User: How can a small binder grip a surface where exposed strands and aromatic side chains lie next to a cluster of acids? The target is a DUF402 domain-containing protein from Staphylococcaceae.

Target: MKEYNVNTYKYDNSIHYSWKSELIEESETYILLKSLPPRKLIHHTRGQTFVYDNASLEFISKSDGFTINTDIYRDGDIEYYCNICSLPILKENNINIVDLDIDMIIDKEGKYYFVDEDEFEINKIKYQYPDSLITKVNHLKENLESLYRNNVFPFDGFLLRNIENLKNYIK

Starting binder: DDDDRLDDEFFDRFARRFMARTFDTSGLSISEFLDKMESAFRRKLRRASDDDDDEISEIVARYRRRMQRILQRYIRKN

Expert: It must cover the rings while finding partners for the polar groups it shields from water. All structures and binding effects discussed here are computed, and none is measured.

User: Take R69Q/I75F/R76Y, in the binder's third helix. R69 forms a salt bridge with target E79, I75 sits against target L41 and F50, and R76 against target Y17 and Y81.

Expert: Predicted affinity falls sharply, and no reliable pose emerges. Lost charge or crowding by the new rings could be responsible. The starting design remains the baseline.

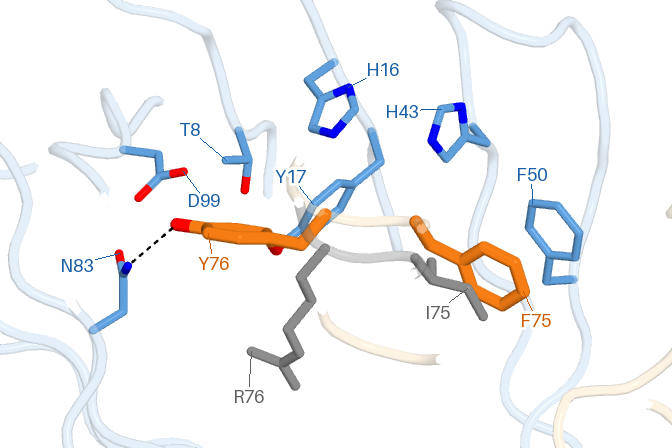
R76Y and I75F near target Y17, H43 and F50, with old side chains gray, new ones orange and target residues blue. The close-ups each come from a single predicted structure, whose polar contacts are dashed; the description keeps to bonds found in a majority of the models.

User: What about D24W/S26N/I30F? In the binder's loop, D24 has no steady partner and S26 grazes target Q48. I30, in the second helix, covers target F50, V51 and Y52.

Expert: Computed binding is about unchanged, so the baseline stays. W24 reaches target F50, N26 leans on Q48, and F30 touches Y52 and pairs its backbone with V51. Binder R73 loses target Y81, so gains and losses may cancel.

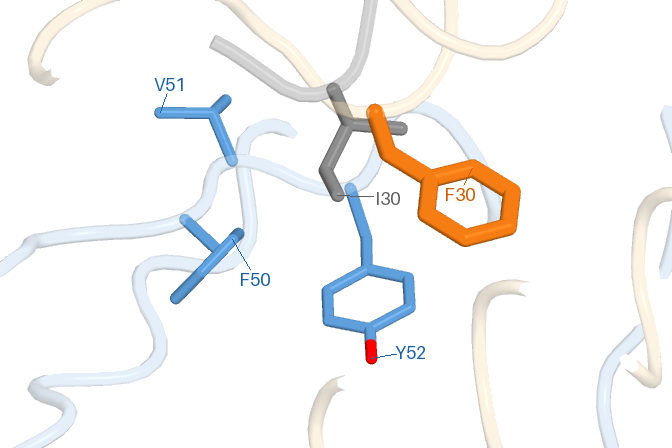
I30F beside target F50, V51 and Y52.

User: And G27E/L28V/Q72S? G27 and L28, in the binder's short strand, only brush target Q48 and F50. Q72, in the third helix, rests on target Y52.

Expert: Predicted affinity rises greatly, and this becomes the baseline. E27 forms a salt bridge with target K40, while V28 packs against F50 and makes backbone hydrogen bonds with T49 and V51. Binder S26 also pairs with target T49, and S72 hardly meets Y52. Replacing flexible glycine and adding strand-favoring valine probably helps the binder extend the target's sheet, though no mutation is isolated.

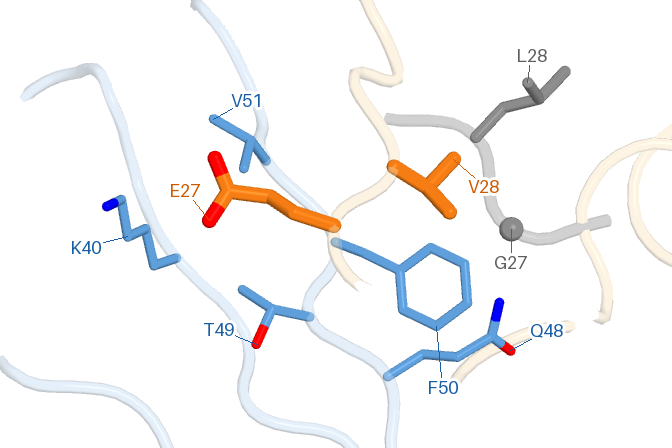
L28V and G27E along target K40, T49, F50 and V51.

User: From there, how does E27L/R69H/R76I fare? Binder E27 pairs with target K40, R69 holds target E79 and Y113, and R76 lies against target Y17 and Y81.

Expert: Computed binding goes down steeply, with no trustworthy pose. Removing salt bridges at two separate parts of the interface is a plausible cause.

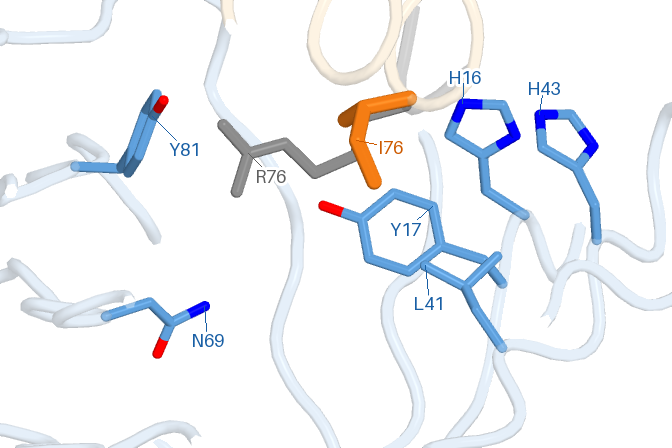
R76I near target Y17, L41 and Y81.

User: Consider F23S/S26L/R69Y/I75N. Binder F23, in the first helix, skims target Q48, and S26 pairs with target T49. R69 bridges to target E79, and I75 covers target L41 and F50.

Expert: Predicted affinity is much lower, and the binder's placement is uncertain. Asparagine may suit that hydrophobic patch poorly, and tyrosine cannot replace arginine's charge.

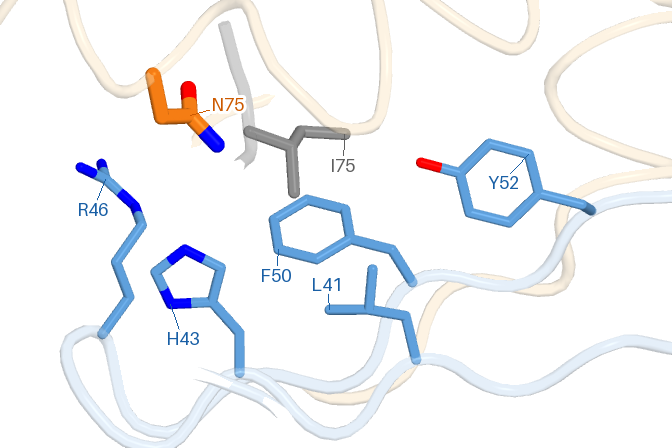
I75N near target L41, F50 and Y52, with the variant laid onto the earlier pose.

User: What of R65Y/R69H/I75F/N78V? Binder R65 bridges to target D75 and D77, R69 to target E79. I75 contacts target L41 and F50, while the terminal N78 grazes target H43 and R46.

Expert: There is a large fall in predicted affinity and no dependable pose. Binder R69 and I75 again change together, so their effects cannot be separated from each other or from the rest.

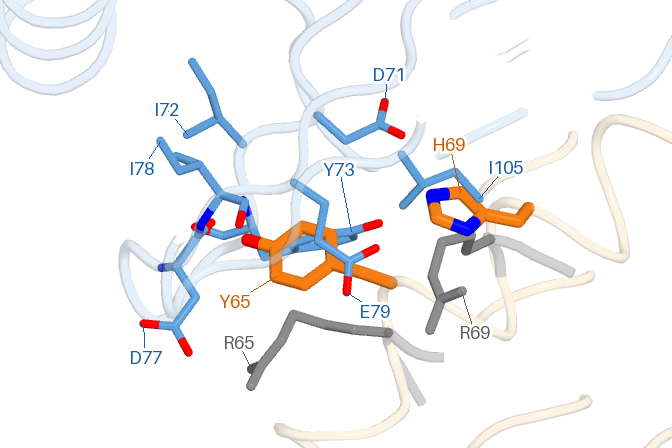
R65Y and R69H near target Y73, D77 and E79, superimposed on the earlier pose.

User: How about M19R/R62A/R64T? M19, in the binder's first helix, lies against target R46. The two third-helix arginines have no lasting target contacts.

Expert: Computed binding goes far down, without a credible pose. Arginine at 19 might repel target R46, or the other mutations might disturb the binder's own fold.

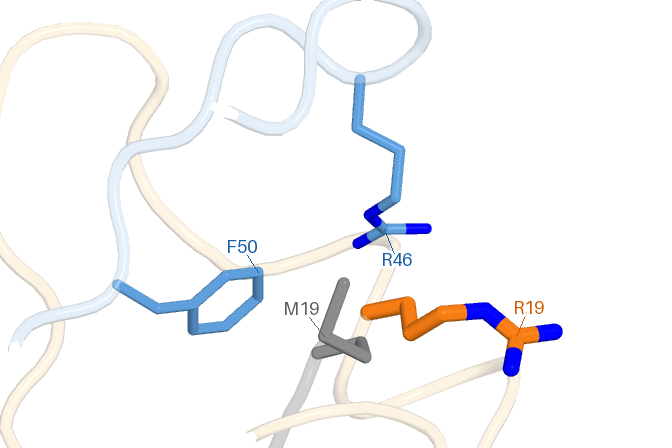
M19R beside target R46 and F50.

User: Next is F23S/S31H/R76I/N78D. Binder F23 and N78 touch the target only lightly, S31 in the second helix meets target D53, and R76 lies on target Y17 and Y81.

Expert: Predicted affinity falls heavily, and the complex has no clear arrangement. Branched isoleucine may lack arginine's reach across the tyrosines, although the other mutations could contribute.

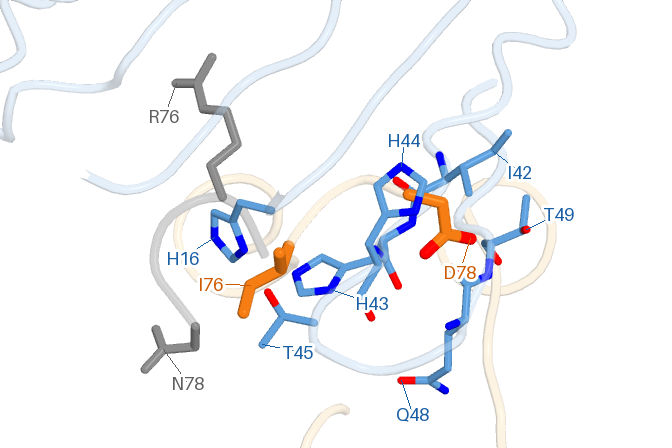
R76I and N78D near target H16, H43 and T45, overlaid on the earlier pose.

User: And E27N/S31N/R65W? Binder E27 pairs with target K40, S31 touches target D53, and R65 contacts target Y73, D75 and D77.

Expert: Predicted affinity is far lower. W65 spreads over target Y73 and its neighbors, and N31 hydrogen-bonds to D53. But N27 trades K40 for Q48, and binder S26 and V28 lose their backbone bonds to target T49. The loosened strand probably costs more than the added packing repays.

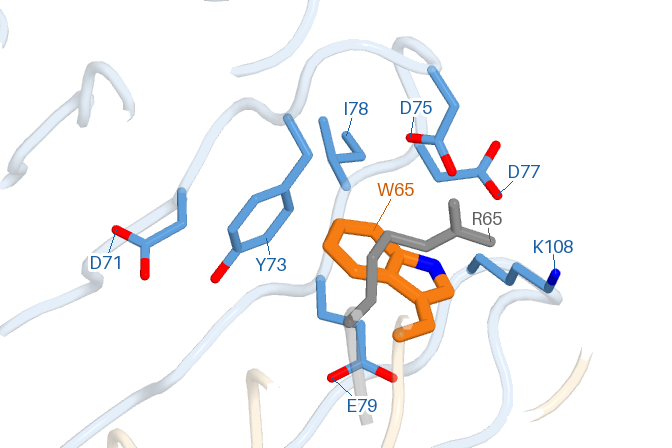
R65W among target Y73, D77, E79 and K108.

User: What happens with I30R/R69G/I75M? Binder I30 and I75 both pack against target F50, and R69 engages target E79, I105 and Y113.

Expert: Computed binding goes down a long way, leaving no convincing pose. Arginine at 30 would bring charge onto a hydrophobic patch, while glycine at 69 removes a salt bridge and may weaken the helix.

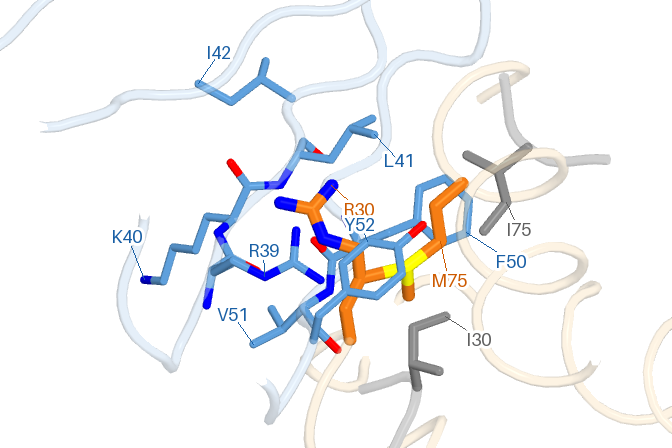
I30R and I75M near target L41, F50 and Y52, with the variant placed on the earlier pose.

User: Take R64H/R73V/R76M. Binder R64 has no regular partner. R73 contacts target Y81 and V115 and bridges to D116, while R76 covers target Y17 and Y81.

Expert: Predicted affinity is lower. H64 stays unengaged, M76 keeps both tyrosines and adds target W19, and V73 retains its packing. However, the bridge to D116 disappears, as does one from binder K77 to target D99. Packing alone seems not to replace charge pairing here.

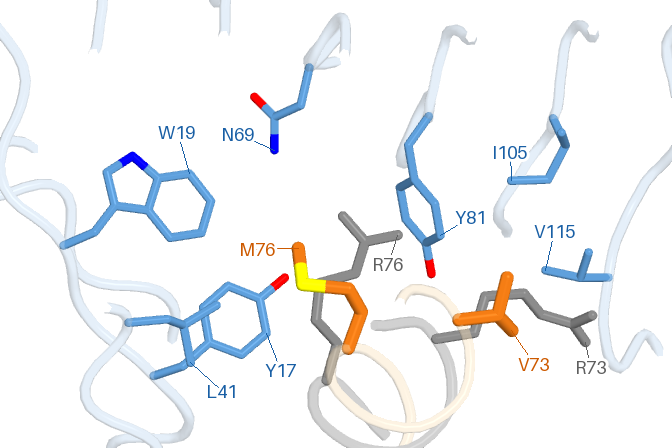
R76M and R73V among target Y17, W19, Y81 and V115.

User: What about S29L/R65L/K77N? S29, in the binder's strand, brushes target V51. R65 bridges to target D75 and D77, and K77 to target D99 and D103.

Expert: Computed binding goes down. L29 gains packing on target V51, but L65 has no steady contact, and N77 offers only a hydrogen bond to target D116. Binder I75 also leaves target L41. Losing the positive charge at 77 may matter among so many acids.

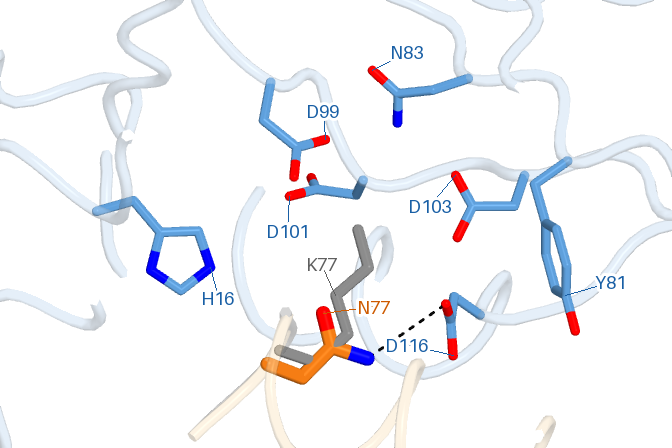
K77N near target D99, D103 and D116.

User: And F23R/A61T/K77R? Binder F23 skims target Q48, A61 in the third helix has no stable contact, and K77 pairs with target D99 and D103.

Expert: Predicted affinity rises, making this the baseline. R23 hydrogen-bonds to the backbone of target R46 despite their like charges, and T61 just reaches target D75. R77 shifts to a salt bridge with target D116 and touches E119. Arginine's reach and multiple hydrogen-bond donors may help at either position.

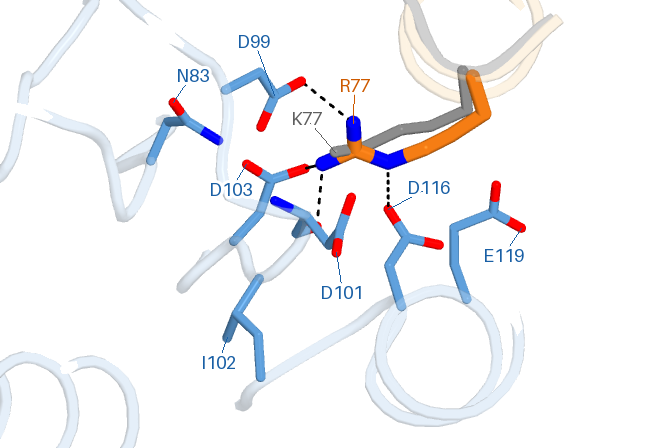
K77R near target D99, D103, D116 and E119.

User: How does D1S/T25S/R65G/Q68E compare? Binder D1 has no steady partner, and T25 makes a backbone hydrogen bond with target Q48. R65 holds target Y73, D75 and D77 but lies near K108, and Q68 hydrogen-bonds to target N54.

Expert: Computed binding goes up, and these mutations are carried forward. S1 stays free, S25 keeps its bond, and G65 hardly touches the target. E68 packs on target Y73, though close to the like-charged D53. Binder R69 gains target Y73 and D75, so it may be filling space that R65 vacates. Binder I75 and R76 each lose a backbone bond, and the contacts do not fully explain the gain.

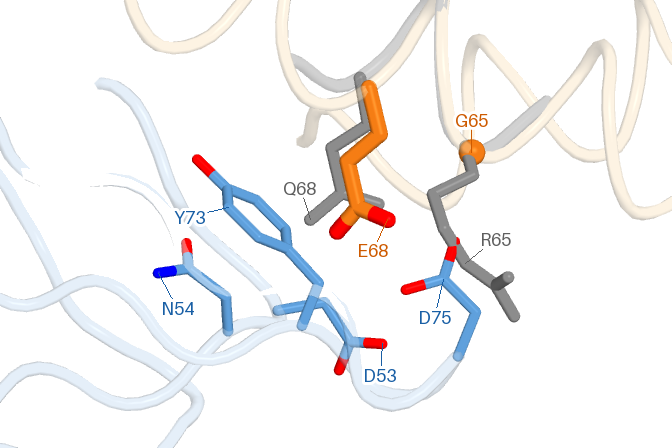
R65G and Q68E near target D53, N54, Y73 and D75, with the old binder laid onto the new pose.

User: What about S26A/S29A/R69L/S72D? Binder S26 pairs with target T49, S29 grazes target V51, and S72 meets target Y52. R69 now bridges to target D75, D77 and E79.

Expert: Predicted affinity falls drastically, with no well-defined pose, so the baseline stays. Leucine cannot pair with those acids, and aspartate at 72 adds negative charge nearby, which together could explain the loss.

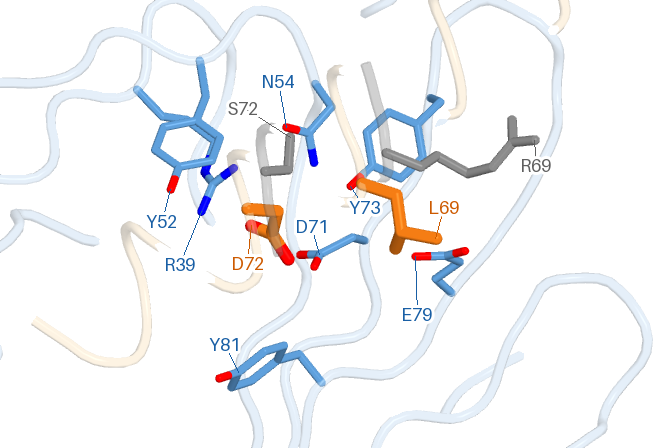
R69L and S72D near target Y52, Y73 and E79, with the variant set on the earlier pose.

User: Which design is best overall, and what does this target want?

Expert: The best combines G27E/L28V/Q72S, F23R/A61T/K77R and D1S/T25S/R65G/Q68E. Its predicted affinity is far higher than the starting design's, and its interface is modelled with confidence.

Final binder: SDDDRLDDEFFDRFARRFMARTRDSSEVSISEFLDKMESAFRRKLRRASDDDDDEISEIVTRYRGRMERILSRYIRRN

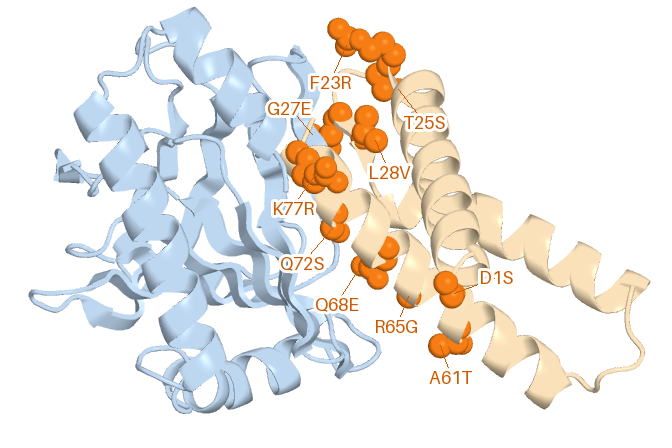
The final complex, with the target pale blue, the binder pale orange and side chains that differ from the start as orange spheres.

The predictions favor a binder strand, around positions 26 to 30, whose backbone pairs with target T49 and V51, with glutamate at 27 facing target K40 and valine at 28 on F50. Hydrophobic side chains at binder 19, 30 and 75 cover the patch around target F50 and Y52, with a small serine at 72 alongside.

They also favor arginines along the third helix: binder R69 for target D75, D77 and E79, R73 for E79 and Y81, R76 for Y81, and R77 for D116. Binder 65 can do without its charge, at least alongside E68.

Every variant replacing binder E27, R69, I75 or R76 has lower predicted affinity, though always in company with other mutations. The predictions therefore argue against loosening the strand, putting polar side chains on the hydrophobic patch, or trading those salt bridges for extra bulk.